The target is a phage-related protein from Alteromonadales, possibly a single domain of it.

Target sequence: MKKFKFINSQSKKEFLALPGTIQKRFSNDLNAICQNKEPFSKFKHLKDSVGIGAVELIENGRPAFRTIYVAKFADTVFILHSFTKTTNGVDKQAMDTAKKRYKLMKKEIK

Starting minibinder sequence: SKEILSEHEMVQFLFDVTISRLKNGKTDEKAFKKLLRKLLKEYAKPELRPQYFSFFMNFFSELKEYDEEKRKEEEEKGGSSQ

This is the structural model for those sequences.
Amino acid sequence: MKKFKFINSQSKKEFLALPGTIQKRFSNDLNAICQNKEPFSKFKHLKDSVGIGAVELIENGRPAFRTIYVAKFADTVFILHSFTKTTNGVDKQAMDTAKKRYKLMKKEIK
Amino acid sequence: SKEILSEHEMVQFLFDVTISRLKNGKTDEKAFKKLLRKLLKEYAKPELRPQYFSFFMNFFSELKEYDEEKRKEEEEKGGSSQ
Repeated sequence: MKKFKFINSQSKKEFLALPGTIQKRFSNDLNAICQNKEPFSKFKHLKDSVGIGAVELIENGRPAFRTIYVAKFADTVFILHSFTKTTNGVDKQAMDTAKKRYKLMKKEIK
Repeated sequence: SKEILSEHEMVQFLFDVTISRLKNGKTDEKAFKKLLRKLLKEYAKPELRPQYFSFFMNFFSELKEYDEEKRKEEEEKGGSSQ
């Protein structure tokens, strides 16, 4: 069973700012992921936008919510970025944030 | 049985317990560990107890650790507001 870790204090703050119901749904997903199982929520691979092994958990709705994690490396699930998706087609800031933190993760593992 | 929670229900229940304790400043890991073992014995399927225990001890530690780091960072910057 893997452990999970927030990549930094900001990623923790972002996760805790999600609505409580969304935090619980993503926690169910994280529990499964730490057991090397697929998440219960819909998910999308972000190989091209973030990096190999990066996955986005999806909670659609009004508003929609996302959490980006990496479970491919080490014995650890890294939580990179959680956010509210409020606009169509403009998640460049979220992807850029996750990509920067993916690089931080790679340096930490090294 | 009517006392045994599903995996989904068990995770949501333990999440609520964990967050409630941290919000109320109940950050003693030994006390949380005792509570977690009691709740798992009462409500969780025996075969799933080790995974719930590991996950929620990790969850508690992560949330407690980041709160402590944030407080120390504020003290190092010389900010002294509550």

Every structure described here, and every gain, loss or lack of change, is computed rather than measured.

Is the L63F mutant predicted to hold the target more tightly than the starting design? Seemingly not; its grip stays similar, and the swap is dropped. In binder helix 3, Leu63 rests against the target's Lys12 and Leu16. Phe63 keeps Leu16 but trades Lys12 for the target's Phe6 and Phe15, apparently an even exchange.

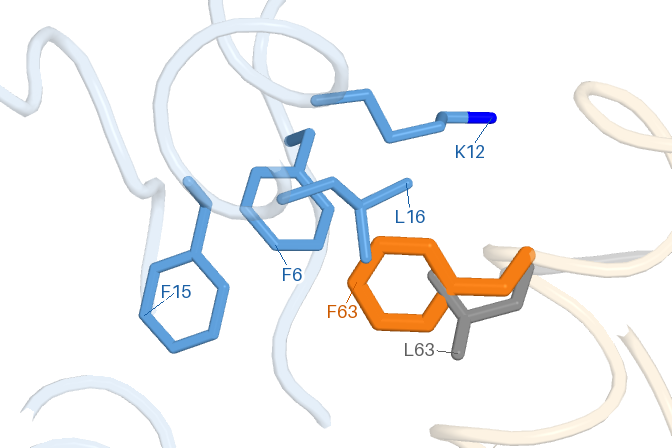
L63F, with the old side chain gray, the new one orange, and target Phe6, Lys12, Phe15 and Leu16 blue. The close-ups each come from a single predicted structure, whose polar contacts are dashed; only those that persist from model to model count as bonds in the text.

How does F59L rate as a change to predicted binding? Beneficial, most likely, and this mutant becomes the best design so far. Both side chains meet target Phe4 from helix 3, but the smaller leucine may fit more comfortably beside that ring. Elsewhere, binder Glu7 gains a hydrogen bond to target Gln35.

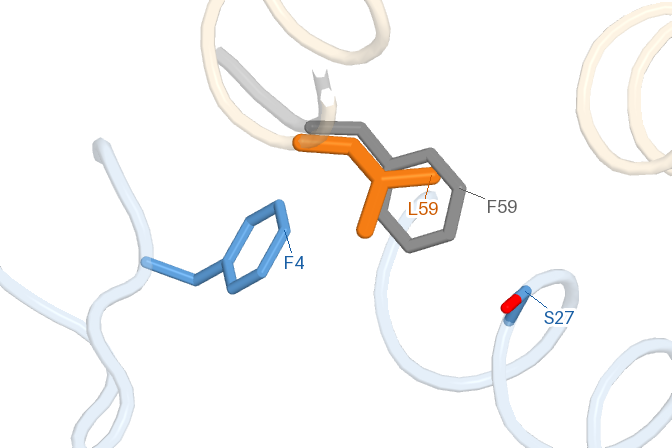
F59L beside target Phe4 and Ser27.

Is Q12Y+N58L+L59V expected to increase affinity over the best design so far? No; a decrease is expected. In helix 1, Tyr12 reaches target Arg25 and Asn28 as well as Lys24. In helix 3, Val59 still touches target Phe4, but Leu58 cannot make Asn58's hydrogen bond to that residue's backbone. Binder Glu7 also loses its bond to target Asn31. These losses may outweigh the added contact, though no single swap can be blamed.

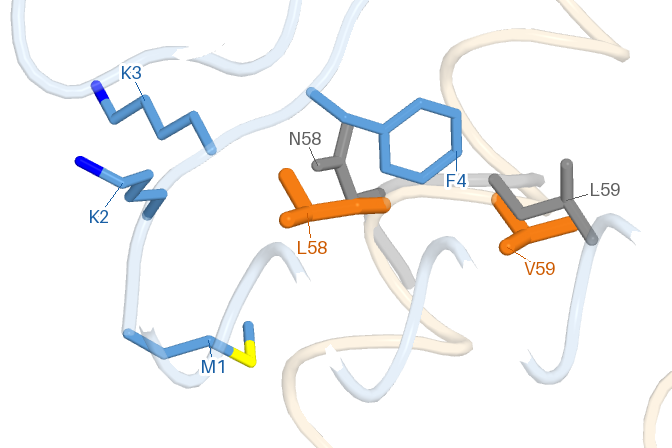
N58L and L59V with target Met1, Lys2, Lys3 and Phe4.

Which is predicted to bind more tightly, the E62R mutant or the best design so far? The best design so far, by a wide margin. From helix 3, Glu62 lies against target Lys5 and Phe6 and hydrogen-bonds to the Phe6 backbone. With arginine, the binder cannot be placed reliably. A long, positive side chain probably suits neither that backbone site nor the nearby lysines.

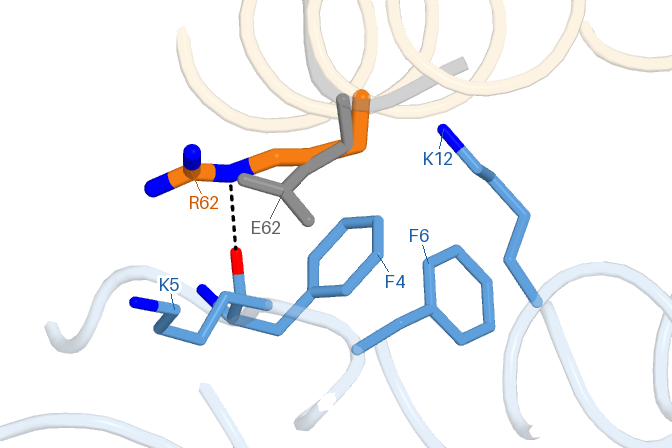
E62R among target Phe4, Lys5, Phe6 and Lys12.

Does the F15E mutant hold on more tightly? Seemingly not; its modelled grip loosens. The binder's Phe15, in helix 1, nestles among the target's Phe15, Gln23, Lys24 and Ser27. Glutamate keeps the Lys24 contact and hydrogen-bonds to Ser27 but gives up the others, while binder Glu7 loses its bonds to target Asn31 and Gln35. A charged group seems a poor substitute for the broad ring.

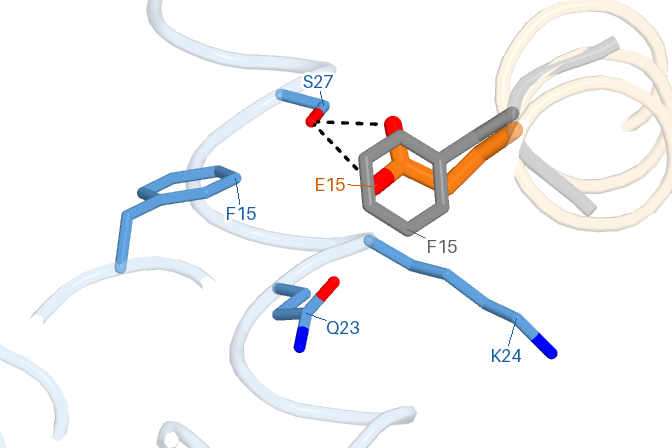
Binder F15E with target Phe15, Gln23, Lys24 and Ser27.

How does D16L+E62F+E69L rate for predicted binding? Very harmful, most likely, and no dependable bound arrangement emerges. The swaps remove the salt bridge from Asp16 in helix 1 to target Lys24, along with Glu62's hydrogen bond to the target's Phe6 backbone. Glu69, in helix 3, only grazes target Ser9, so the other swaps are the likelier causes.

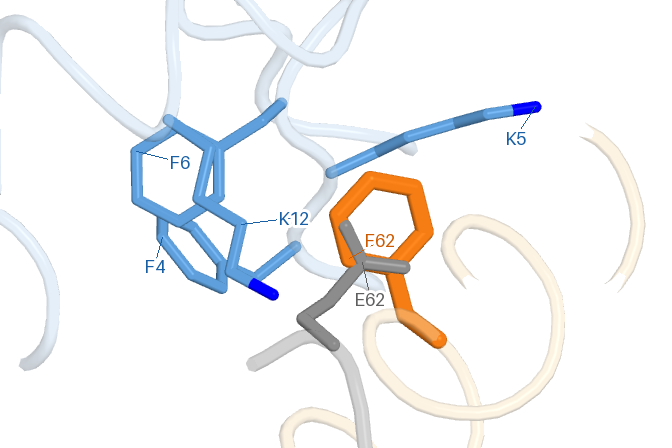
E62F beside target Phe4, Lys5, Phe6 and Lys12.

Is Q51L+F55T+E65W expected to raise affinity? No; a large decrease is expected, and the binder's placement becomes uncertain. All three sit in helix 3. Leucine cannot reproduce Gln51's hydrogen bonds to target Asn31 and Gln35, and threonine is probably too small to cover target Phe4, Leu30, Asn31 and Cys34 as Phe55 does. Glu65 only brushes target Lys12. The individual effects cannot be separated.

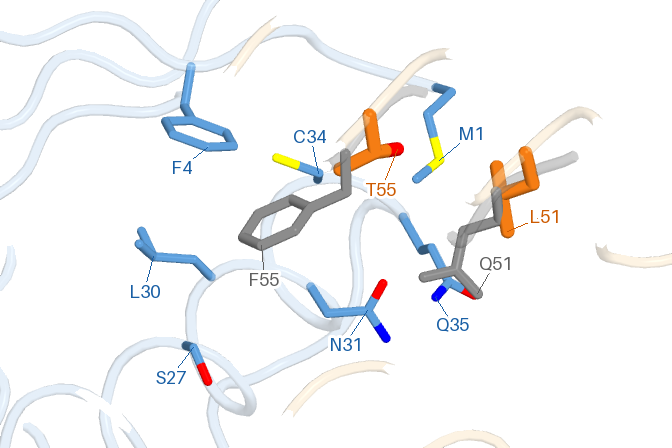
F55T and Q51L with target Met1, Phe4, Leu30, Asn31, Cys34 and Gln35.

Which has the tighter predicted binding, the Q12N mutant or the best design so far? The mutant, by a large margin, so Q12N is carried forward with F59L. Asn12 preserves Gln12's contact with target Lys24 and adds a hydrogen bond to target Asn28, while binder Phe55 gains contact with target Ser27. Shortening the side chain by one carbon seems to put the amide where it can pair.

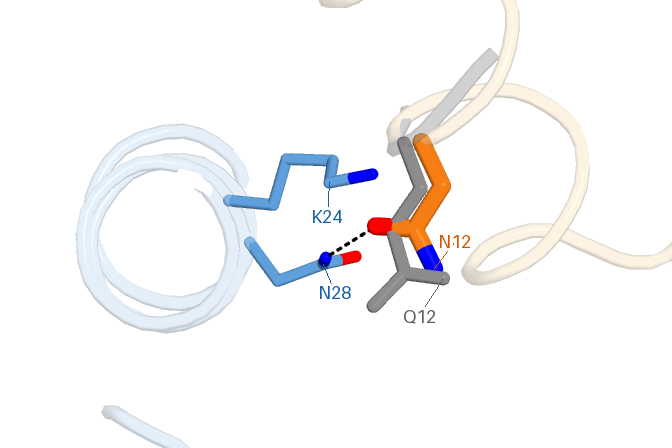
Q12N beside target Lys24 and Asn28.

Does the E7S+H8Q+F15S mutant grip the target more firmly? Seemingly not; its predicted hold is far looser. In helix 1, Glu7 bonds to target Asn31 and His8 touches target Asn28 and Phe40, whereas their replacements find no lasting partner. Ser15 exchanges the ring's contacts for a hydrogen bond to target Asn28. The binder shifts on the target, perhaps because this helix has lost its anchorage.

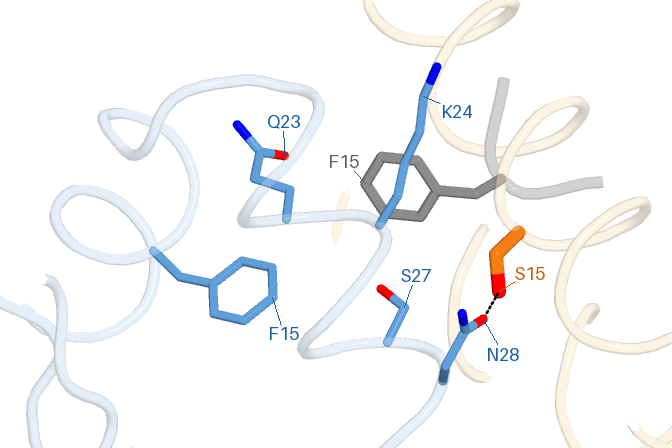
Binder F15S with target Phe15, Gln23, Lys24, Ser27 and Asn28.

How does N58L alone rate for computed binding? Very harmful, most likely. Leu58 still lies against target Lys3 and Phe4, but the hydrogen bond to the Phe4 backbone is gone. Binder Gln51 and Phe55 also lose touch with target Met1 and Ser27, respectively. This target strand appears to need a polar partner, which may help explain the earlier mutant containing N58L.

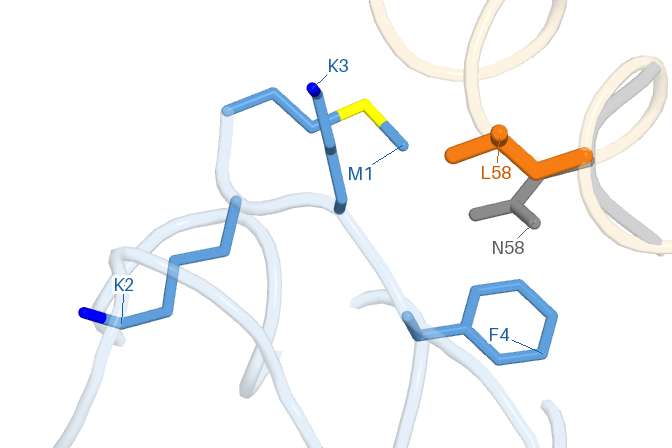
N58L alongside target Met1, Lys2, Lys3 and Phe4.

Is F55P expected to increase affinity? No; a steep drop is expected. Phe55 spans target Phe4, Ser27, Leu30 and Asn31, linking a strand and a helix, whereas Pro55 reaches only target Met1. Proline also lacks the backbone hydrogen that helices use for bonding, so lost packing and strain in helix 3 could both contribute.

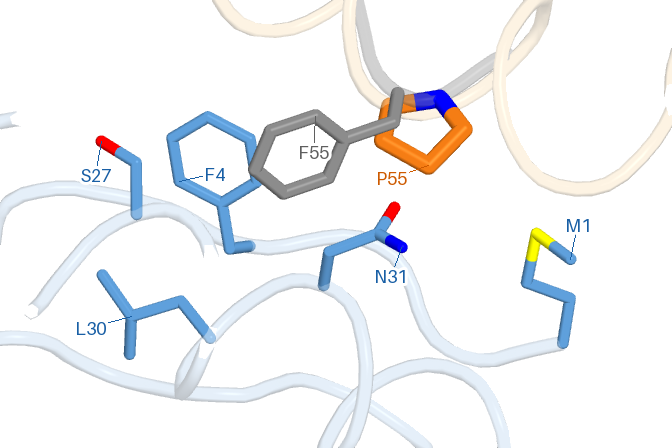
F55P with target Met1, Phe4, Ser27, Leu30 and Asn31.

Which is modelled to bind more tightly, N12S+F15N+P50V or the best design so far? The best design so far, by a long way; the mutant has no trustworthy position on the target. It gives up both the Asn12 amide that bonds to target Asn28 and the binder's Phe15 ring, each favored in single swaps. Pro50, in helix 3, hardly meets target Met1, and its part is unclear.

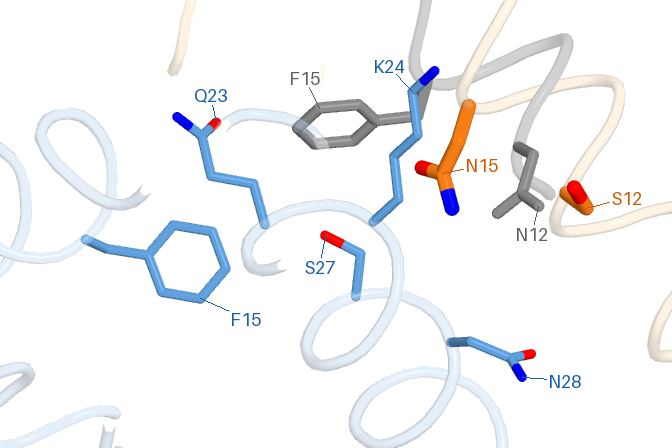
Binder F15N and N12S with target Phe15, Gln23, Lys24, Ser27 and Asn28.

Does the Q51N+Y52L+D67F mutant hold on more tightly? Seemingly yes, as predicted, and these helix 3 swaps all join the best design so far. Asn51 keeps Gln51's contact with target Met1 and bond to Gln35, but not its bond to Asn31. Position 52 skims target Asn31 either way. Unlike Asp67, which has no steady partner, Phe67 settles against target Leu16. That nonpolar contact may outweigh a lost salt bridge between binder Glu65 and target Lys12, but no swap is tested alone.

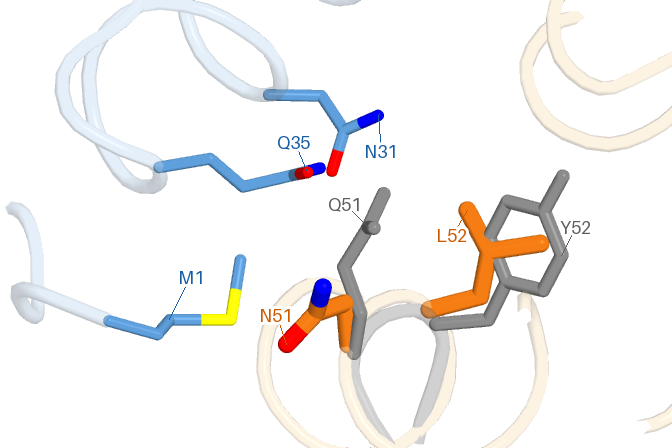
Q51N and Y52L near target Met1, Asn31 and Gln35.

How does D16Q rate for predicted binding? Neutral, most likely, so Asp16 stays. Glutamine gives up the salt bridge to target Lys24 and scarcely reaches that residue, while binder Tyr66 gains contact with target Lys12. Either the bridge contributes little or the new contact offsets its loss.

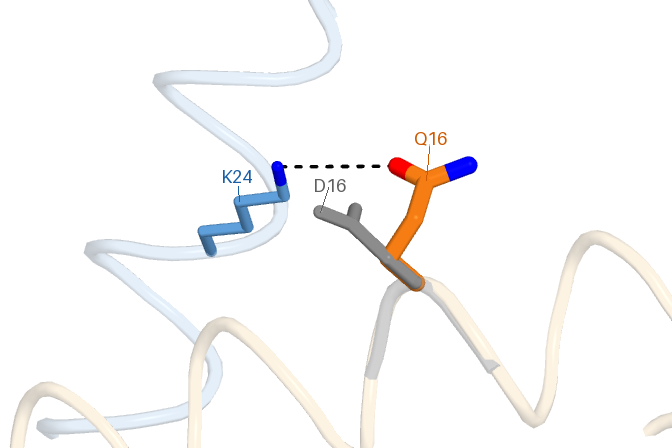
D16Q beside target Lys24.

Is D16N+L59Q+F67V expected to improve affinity? No; a decrease is expected. Asn16 replaces the salt bridge to target Lys24 with a hydrogen bond, Gln59 stays against target Phe4 while bonding to Ser27, and Val67 loses hold of target Leu16. Binder Glu65 regains its bridge to target Lys12. The new polar links apparently fail to repay the loss of nonpolar bulk at 59 and 67, though their shares are unknown.

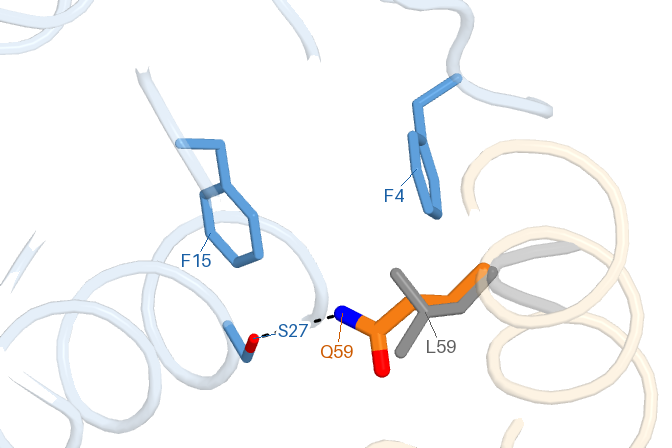
L59Q with target Phe4, Phe15 and Ser27.

Which is predicted to bind more tightly, the H8P mutant or the best design so far? Neither; they look equivalent, and His8 is kept. Histidine touches and hydrogen-bonds to target Asn28, which proline only brushes. The contacts do not explain why this loss, or a proline in helix 1, is tolerated.

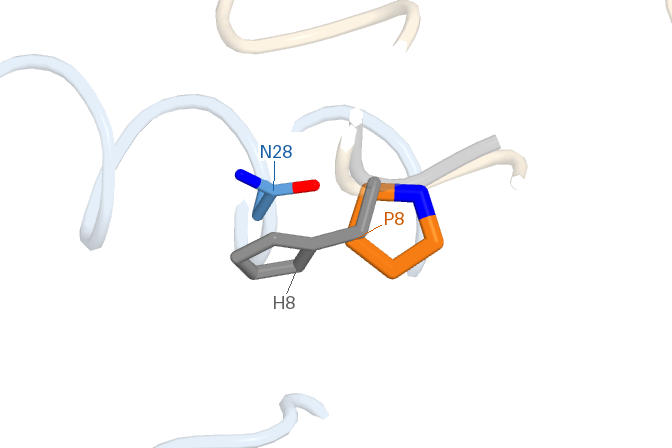
H8P beside target Asn28.

Does the L52H mutant cling to the target more tightly? Seemingly not; its computed grip stays similar, and Leu52 remains. Leucine makes only glancing contact with target Asn31, and histidine makes none that persists. Binder Val11 also slips away from that asparagine. Position 52 is probably too peripheral for this swap to matter.

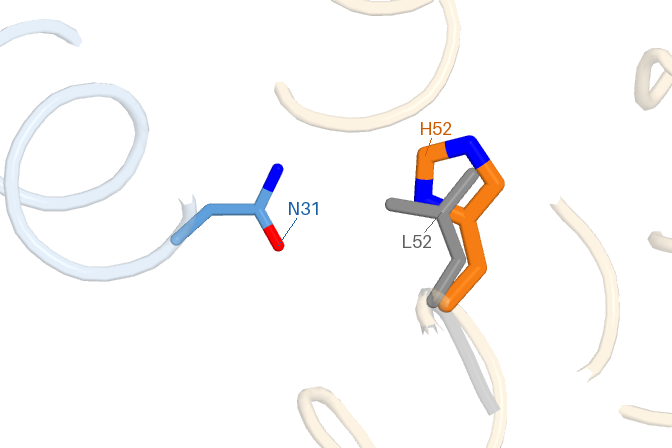
L52H near target Asn31.

How does E7R+D16N+F55L rate for modelled binding? Harmful, most likely. Arg7 leans on target Phe40 in place of Glu7's hydrogen bonds to target Asn31 and Gln35. Asn16 again turns the salt bridge with target Lys24 into a hydrogen bond, and Leu55 keeps most of the ring's contacts but loses target Ser27. Since D16Q is tolerated, the swaps at 7 and 55 are the likelier causes.

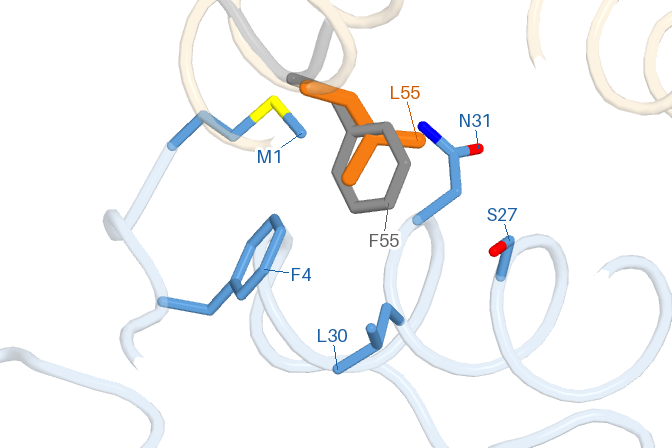
F55L among target Met1, Phe4, Ser27, Leu30 and Asn31.

The best design overall carries Q12N+Q51N+Y52L+F59L+D67F. It is predicted to bind far better than the start, with a confidently modelled interface.

Final sequence: SKEILSEHEMVNFLFDVTISRLKNGKTDEKAFKKLLRKLLKEYAKPELRPNLFSFFMNLFSELKEYFEEKRKEEEEKGGSSQ

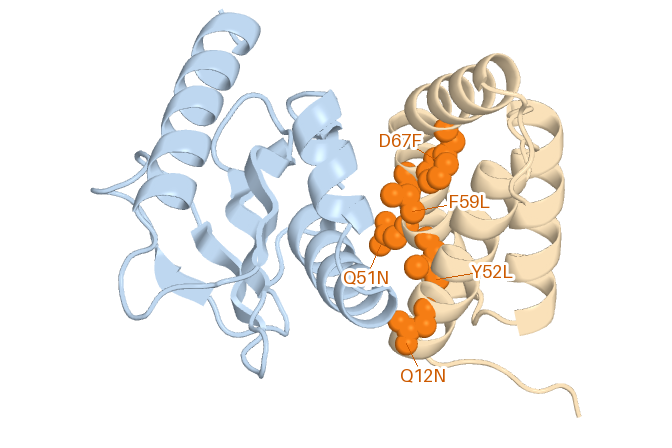
The whole final complex, with the target pale blue, the binder pale orange and side chains that differ from the start as orange spheres.

The predictions favor a binder that combines nonpolar packing with well-placed hydrogen bonds. In helix 1, they favor an aromatic ring at 15 against target Phe15, Gln23, Lys24 and Ser27, and a short amide at 12 to pair with target Asn28. Glu7 bonds to target Asn31 and Gln35, although its value is never isolated.

In helix 3, they favor Asn58 and Glu62 as partners for the target strand's backbone at Phe4 and Phe6, a broad ring at 55 between target Phe4 and Leu30, and leucine over phenylalanine at 59. An amide at 51 facing target Gln35 and a large nonpolar residue at 67 facing target Leu16 also look useful, on the evidence of combined swaps only.

Binder positions 8, 16, 52 and 63 each tolerate the single swap tried. The changes to avoid are polar replacements at 15, proline at 55, leucine at 58 and charge reversal at 62. A new hydrogen bond does not seem worth having when it costs the packing of a well-fitted nonpolar side chain.